Side-chain changes in a minibinder against the glucagon receptor

The target is the glucagon receptor of Pelobates cultripes.

Target sequence: MPHPLLLRLLWVLVMQWQISSAQLSDQVLESWKKYDNECKLNMSLVPPPTDLVCNRTFDKFACWPDTLPNTTVNMSCPWYLPWYKKVQHGFVYKICGPDGHWQPKVNGQLNRDARECERDINDQNPQVFRLSIFSMFYCIEEIRL

Starting binder sequence: DDDDEIKEIKKEAIKEIIEILEKIVNGNIEVNPEIIKQIFPLAAMIADDKENAKIAQQIKQYLVFLLIDKDNEDAKEKLKKIIKKLKKILAQ

Modelled complex:
Amino acid sequence: MPHPLLLRLLWVLVMQWQISSAQLSDQVLESWKKYDNECKLNMSLVPPPTDLVCNRTFDKFACWPDTLPNTTVNMSCPWYLPWYKKVQHGFVYKICGPDGHWQPKVNGQLNRDARECERDINDQNPQVFRLSIFSMFYCIEEIRL
Amino acid sequence: DDDDEIKEIKKEAIKEIIEILEKIVNGNIEVNPEIIKQIFPLAAMIADDKENAKIAQQIKQYLVFLLIDKDNEDAKEKLKKIIKKLKKILAQ
Repeated sequence: MPHPLLLRLLWVLVMQWQISSAQLSDQVLESWKKYDNECKLNMSLVPPPTDLVCNRTFDKFACWPDTLPNTTVNMSCPWYLPWYKKVQHGFVYKICGPDGHWQPKVNGQLNRDARECERDINDQNPQVFRLSIFSMFYCIEEIRL
Repeated sequence: DDDDEIKEIKKEAIKEIIEILEKIVNGNIEVNPEIIKQIFPLAAMIADDKENAKIAQQIKQYLVFLLIDKDNEDAKEKLKKIIKKLKKILAQ
């Protein structure tokens, strides 16, 4: 075959992209599990409340303390987020209702407002991924010569 | 020419992203590491200007939210809006 080296190089680059994506998802899930474990440990160290409260909980996103009724509580954006450095000063909010239950949102959304923990697009420049693919095709063409 | 080939690759990536996102938002599949492995390279391939880079970032962000919480309906609603934007791009 006239281009066995080119096929090998292309295969390696494709595999590298797939491996990087798999490593990211594994890292997220591992960090998330560490956060979950720290949340549960911290909750176990606090005595049971004597007042009516929304009970301490991990809601799959953030760790929430016992909270008095009619209170909006905030927590720092979780550190397991891959973009944490961009949102480390942000907060996620949750509302404890008057009856001591975390208030649900319409459409089954959890009772939390995580908009500050979303990455701000205005600090993003266009990716050069298209140029990297074009450069790879161009490099393959040069090797053919 | 090479510019036309790149445009066709981008179009095919957008079509594949839409197909997968629709399955996710309709509840036909759940986000898992295999879905991340499929979509994240595709999202990177479409990020060729500021607007598309924003879309690609939002796709990756909401998939992370669904990876840790499959029942995050706010993330699904955001992906539905992104699907509409992607379909508009295909129509150009």

All structures and outcomes described here are computed predictions, plausible but not confirmed by measurement.

In round 1, Q61W greatly reduces predicted binding. Gln61, in the binder's third helix, lies against target Trp83 and Glu118 and hydrogen-bonds to the backbone of Arg119. Tryptophan touches all three but loses the hydrogen bond, which suggests that extra surface is a poor substitute for a well-placed polar group.

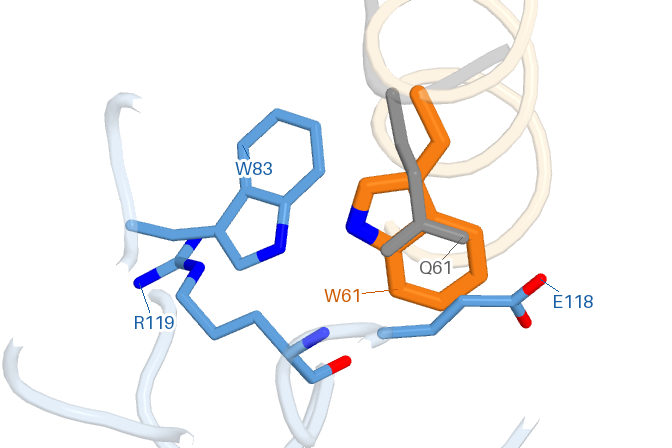
Q61W is shown with the old side chain gray, the new one orange, and target Trp83, Glu118 and Arg119 blue. The close-ups each come from a single predicted structure, whose polar contacts are dashed; only those that persist from model to model count as bonds in the text.

Round 2 makes the change V64I, and the modelled interface improves. Binder Val64, one turn further along, rests on target Pro82 and Trp83. Isoleucine keeps both contacts and also reaches target Val28, so its extra carbon probably fills a small hydrophobic gap. V64I enters the working design.

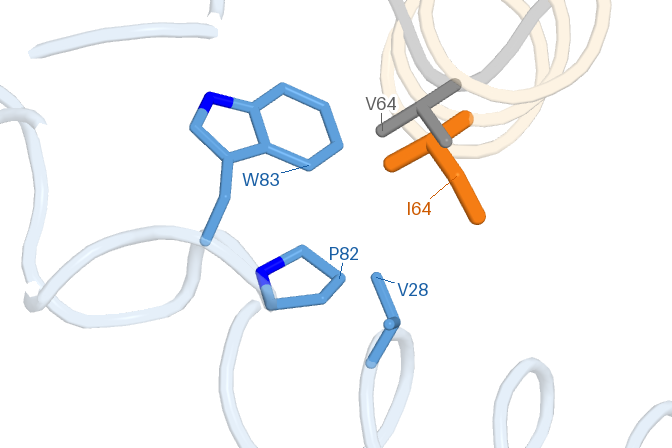
V64I is shown with target Val28, Pro82 and Trp83.

In round 3, K60Q+L67F is predicted to bind worse. Both changes are in the third helix. Glutamine gains a contact with target Phe129, while phenylalanine meets the same target residues as leucine: Ser25, Val28 and Leu29. The binder's second helix loses contacts nearby, perhaps displaced by the ring, although neither change is tested alone.

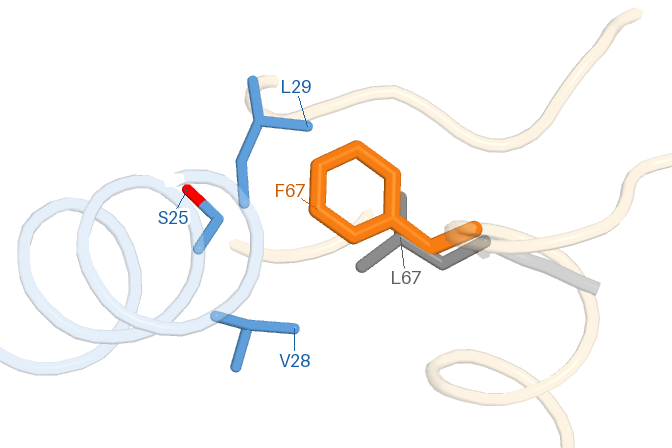
L67F is shown with target Ser25, Val28 and Leu29.

Round 4, K10V+P41L, is strongly disfavored by the calculation. Pro41, in the binder's second helix, fits against target Trp17 and Gln18, whereas leucine only grazes Trp17. Valine replaces a lysine with no steady partner and just brushes target Phe134. Losing the proline's compact fit may contribute to the decline.

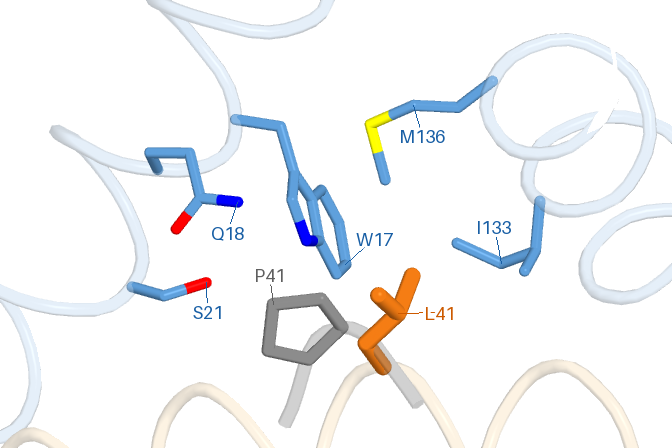
P41L is shown with target Trp17, Gln18, Ser21, Ile133 and Met136.

With L67Y+D74R in round 5, the design is expected to be a weaker binder. Arginine, in the fourth helix, turns a like-charge encounter with target Glu118 into a salt bridge, but tyrosine loses the leucine's contact with target Val28. Poorer packing may outweigh the better charge pairing.

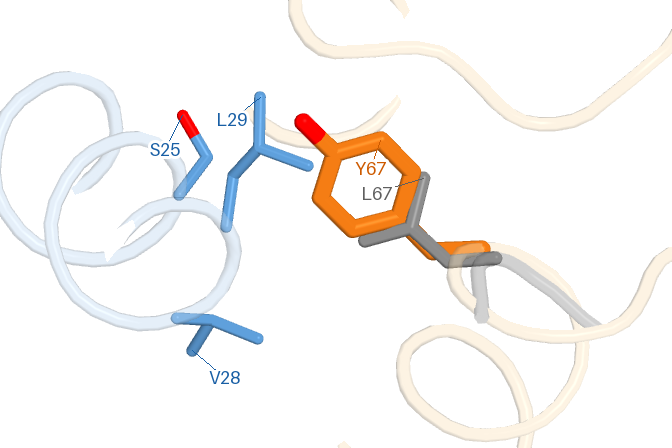
L67Y is shown with target Ser25, Val28 and Leu29.

Round 6 introduces P33L, and the modelled interface deteriorates sharply. Leucine touches target Ser25 and Leu29, as proline does, but further along the second helix binder Lys37 and Phe40 leave target Gln18 and Ser21. The proline may help to seat this helix.

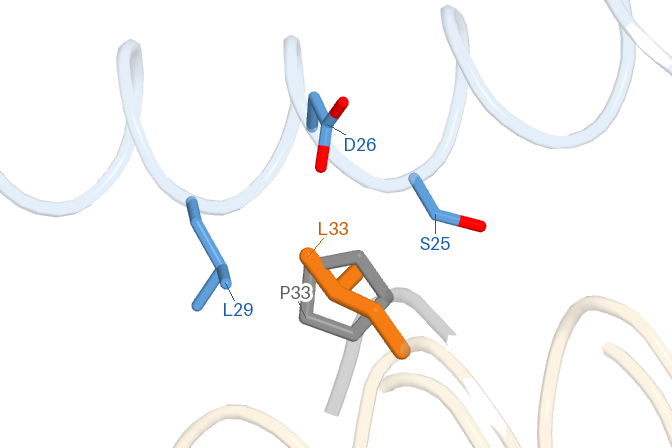
P33L is shown with target Ser25, Asp26 and Leu29.

In round 7, I9V+K10F leaves predicted binding essentially unchanged. In the binder's first helix, Ile9 only skims target Phe137 and Lys10 has no lasting contact. Neither replacement finds a steady partner, and the working design still carries V64I alone.

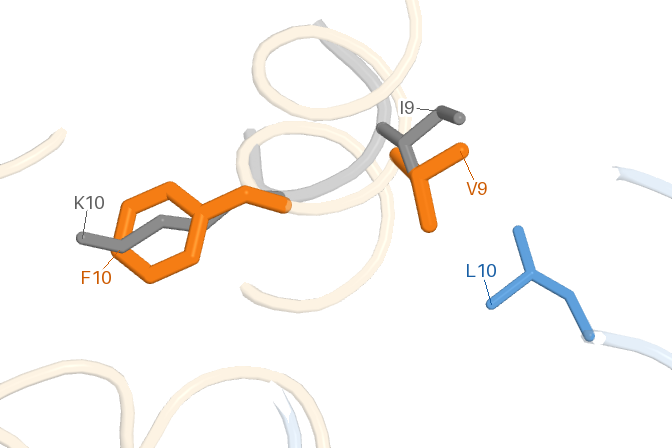
I9V+K10F is shown near target Leu10, with the old binder laid onto the new pose.

Round 8, E5D+N72V, reduces predicted binding. Aspartate in the first helix touches target Pro2, whereas glutamate sits near the like charge of target Glu141. In the loop after the third helix, valine loses the asparagine's contact with target Leu110 and scarcely reaches Arg112. That loss may matter, but the two effects cannot be separated.

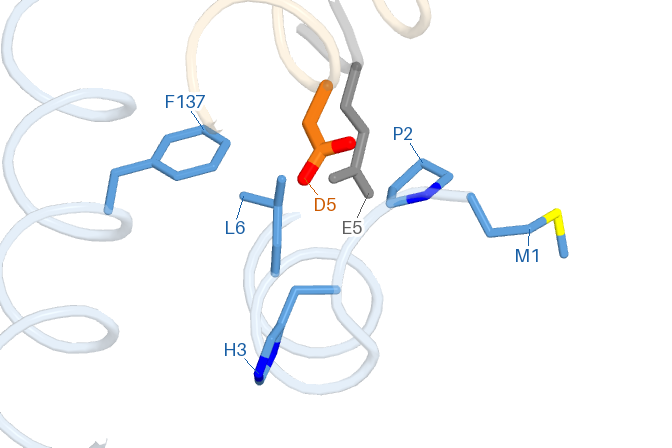
E5D is shown with target Met1, Pro2, His3, Leu6 and Phe137, with the old binder laid onto the new pose.

The calculation is indifferent to K10M in round 9. Methionine brushes target Phe129 and Arg130, where lysine holds no steady contact. Although the first helix gains other contacts, including a salt bridge from binder Asp3 to target Arg130, they bring no evident benefit, and the change is not kept.

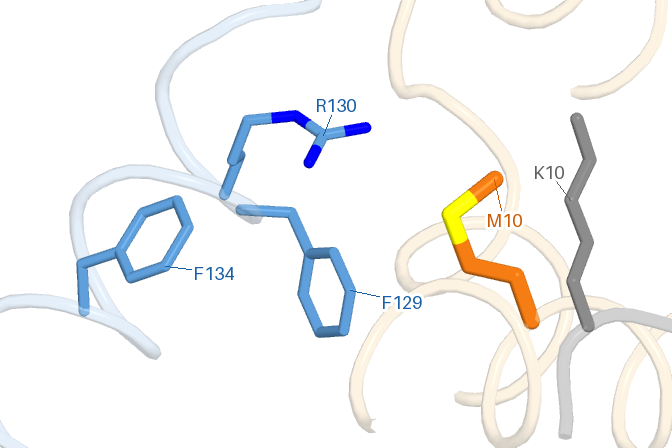
K10M is shown with target Phe129, Arg130 and Phe134.

In round 10, Q61F+E73D is predicted to bind far worse. The binder cannot be placed reliably, so its new contacts are unknown. Binder Glu73 is only marginally involved beforehand, and suspicion falls on the phenylalanine, which cannot reproduce the glutamine's hydrogen bond to the target backbone.

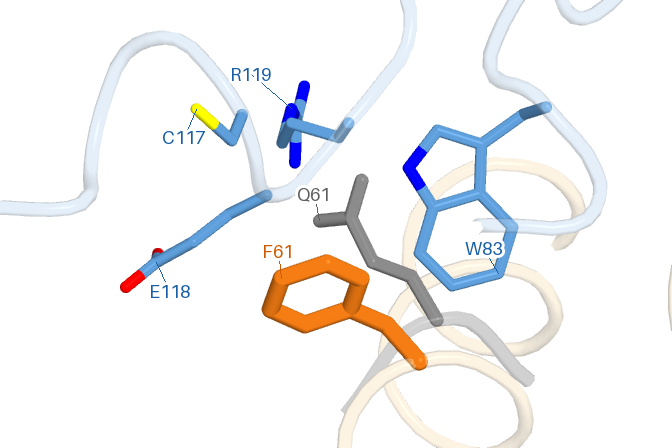
Q61F is shown with target Trp83, Cys117, Glu118 and Arg119.

Round 11, I68V+D74H, improves predicted binding. At the end of the third helix, valine keeps the isoleucine's contacts with target Trp32 and Tyr80. Histidine replaces a negative charge near target Glu118 with a hydrogen bond to it. Elsewhere, binder Glu5 and Ala47 gain hydrogen bonds to the target backbone at His3 and Phe129. Relief of repulsion is a plausible cause, though neither change is isolated. Both join V64I in the working design.

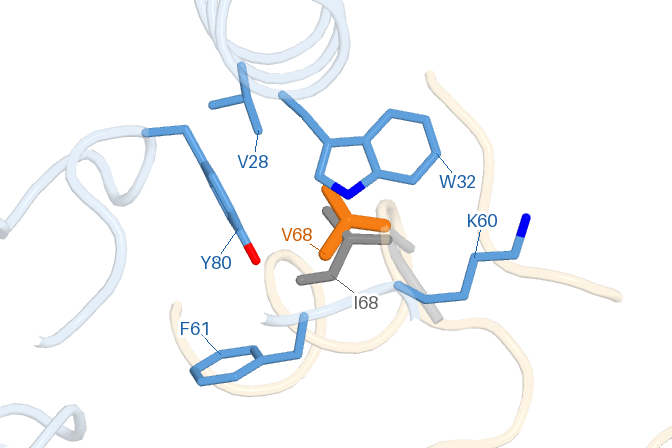
I68V is shown with target Val28, Trp32, Lys60, Phe61 and Tyr80.

In round 12, F65I+V68W is expected to give a much weaker binder. In the working design, Phe65 nestles among target Phe61, Leu81, Trp83 and Glu118, and Val68 meets target Trp32 and Tyr80. No trustworthy arrangement emerges for the variant, so a cavity at one site and crowding at the other remain conjectures.

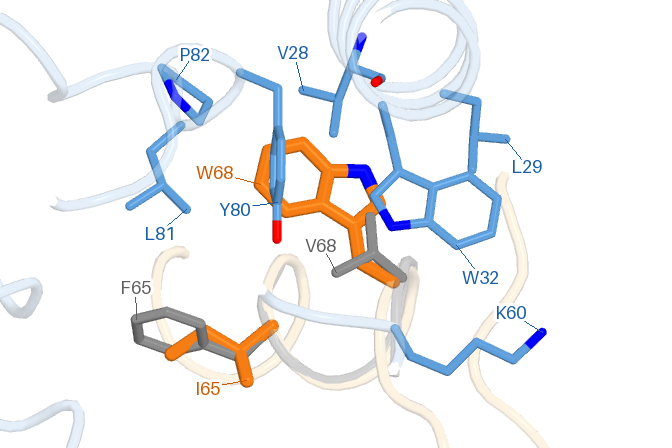
F65I+V68W is laid onto the earlier design's pose, beside target residues including Trp32, Tyr80 and Leu81.

Round 13 tries D2L, with no appreciable effect on predicted binding. Near the binder's amino terminus, aspartate hardly reaches target His3, while leucine lies against both His3 and Leu6. This added packing seems to count for little, and the change is dropped.

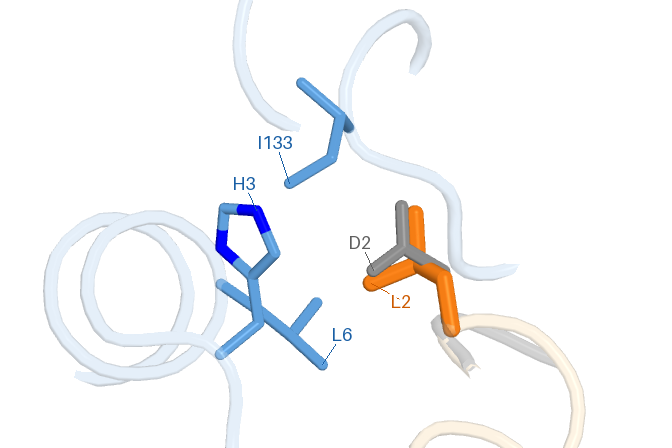
D2L is shown with target His3, Leu6 and Ile133.

In round 14, D49N+A53F is disfavored by the calculation. Ala53, early in the binder's third helix, sits against target Pro126 and Val128. Phenylalanine meets target Gln124 and Phe129 instead, possibly because it is too large for the original site. The asparagine, in the preceding loop, loses a faint contact with target Val128 and may share responsibility.

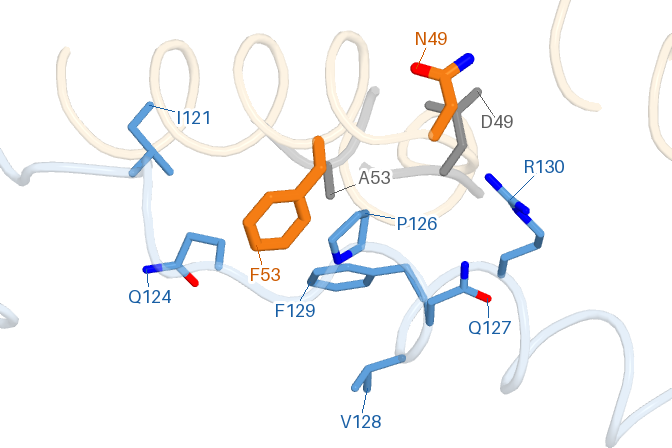
D49N+A53F is shown with target residues including Gln124, Pro126, Val128 and Phe129.

With K54L in round 15, predicted binding holds level. Leucine rests on target Pro126 just as lysine does, suggesting that either hydrocarbon chain serves at this third-helix position. The working design retains Lys54.

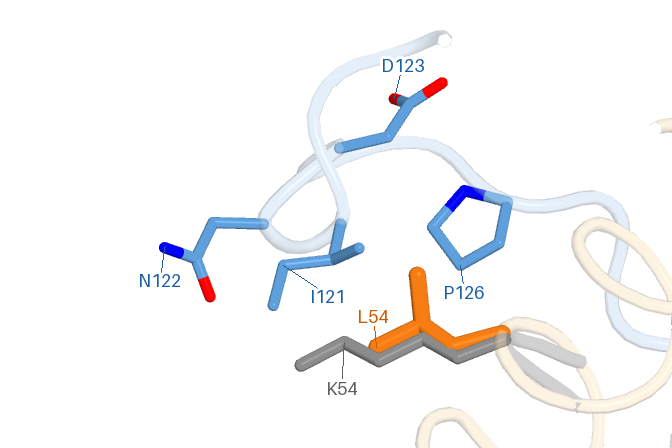
K54L is shown with target Ile121, Asn122, Asp123 and Pro126.

Round 16, E5Q+Q58M, is neither favored nor disfavored by the calculation. Binder Gln5 keeps the glutamate's hydrogen bond to the target backbone at His3 and adds one at Met1. In the third helix, methionine gives up the contact with target Ile121. These effects may cancel or may both be small, and neither change is kept.

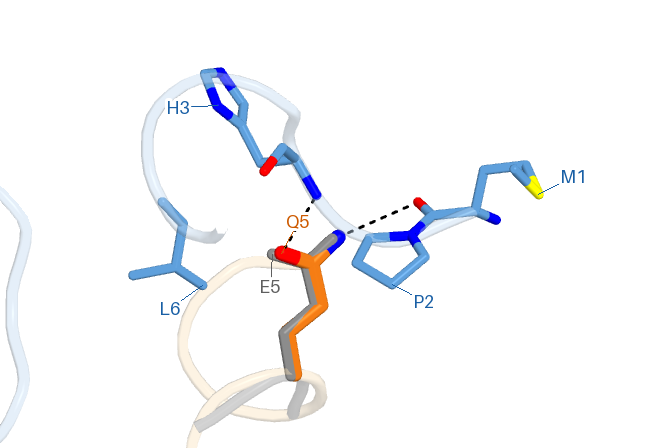
E5Q is shown with target Met1, Pro2, His3 and Leu6.

In round 17, D3K+H74N is predicted to bind about equally well. Binder position 3 has no steady partner with either charge. Asparagine loses the histidine's hydrogen bond and only grazes target Gln109 and Glu118, hinting that the absence of negative charge matters more than the bond itself. The working design stays as it is.

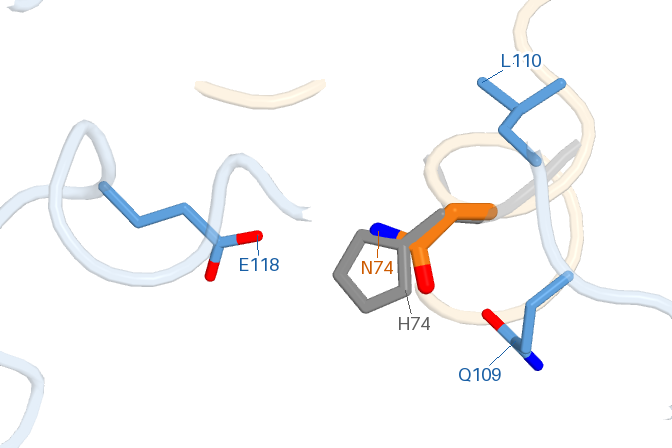
H74N is shown with target Gln109, Leu110 and Glu118.

Round 18, E5L+Q61R, leaves predicted binding much the same. Leucine trades the hydrogen bond to target His3 for packing against His3, Leu6 and Leu7. Arginine stays on target Trp83, hydrogen-bonds to the backbone of Glu118 instead of Arg119, and forms a salt bridge with Asp123. Keeping a bond to this stretch of backbone may be why it is tolerated where the aromatic residues are not. The pair is not carried forward.

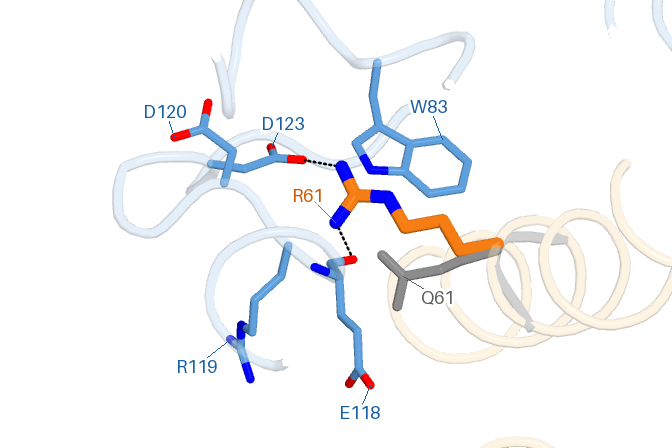
Q61R is shown with target Trp83, Glu118, Arg119, Asp120 and Asp123.

Round 19 introduces I64R+N72Y, and the modelled interface deteriorates greatly. Arginine keeps target Pro82 and Trp83 but leaves Val28, reaching the backbone of Arg144 and Leu145. Tyrosine meets target Arg112 in place of Leu110, and the binder shifts. A charge in a hydrophobic site is a likely cost, though the loop change may add to it.

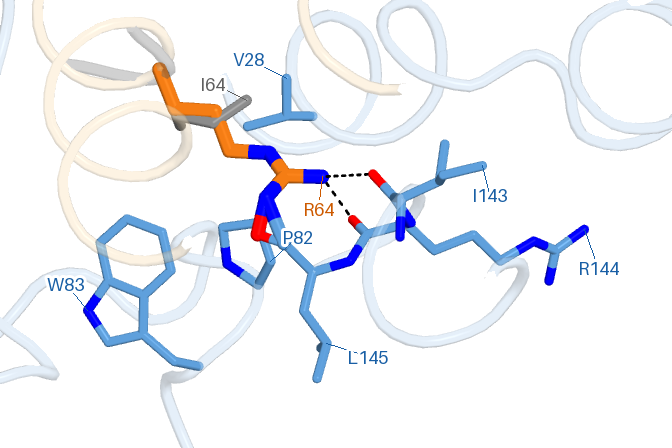
I64R is shown with target Val28, Pro82, Trp83, Ile143, Arg144 and Leu145.

The best design overall carries V64I+I68V+D74H and is predicted to bind far better than the starting binder, with a confidently modelled interface.

Final binder sequence: DDDDEIKEIKKEAIKEIIEILEKIVNGNIEVNPEIIKQIFPLAAMIADDKENAKIAQQIKQYLIFLLVDKDNEHAKEKLKKIIKKLKKILAQ

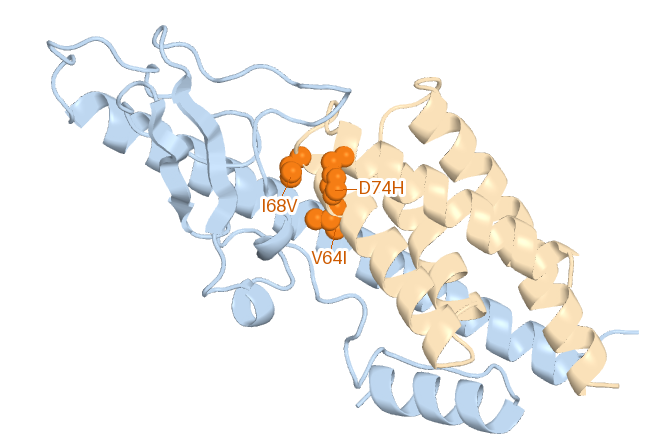
The final complex is shown with the target pale blue, the binder pale orange, and side chains that differ from the start as orange spheres.

The predictions favor a binder whose third helix presents a closely fitted hydrophobic face. Isoleucine at 64 spans target Val28, Pro82 and Trp83, and phenylalanine at 65 meets target Phe61 and Trp83. Leucine at 67 and valine at 68 complete the face against target Leu29, Trp32 and Tyr80. Beside it, binder position 61 appears to need a polar side chain that bonds to the target backbone, such as glutamine or arginine. Position 74 seems well served by a neutral polar residue near target Glu118.

The calculation also favors keeping the binder's compact Pro33, Pro41 and Ala53, while extra contacts from the first helix bring little. It disfavors designs with aromatic residues at binder positions 53, 61, 67 or 68, or with arginine at 64. Among these warnings, only those for positions 33 and 61 rest on single changes, and the rest are inferred from pairs.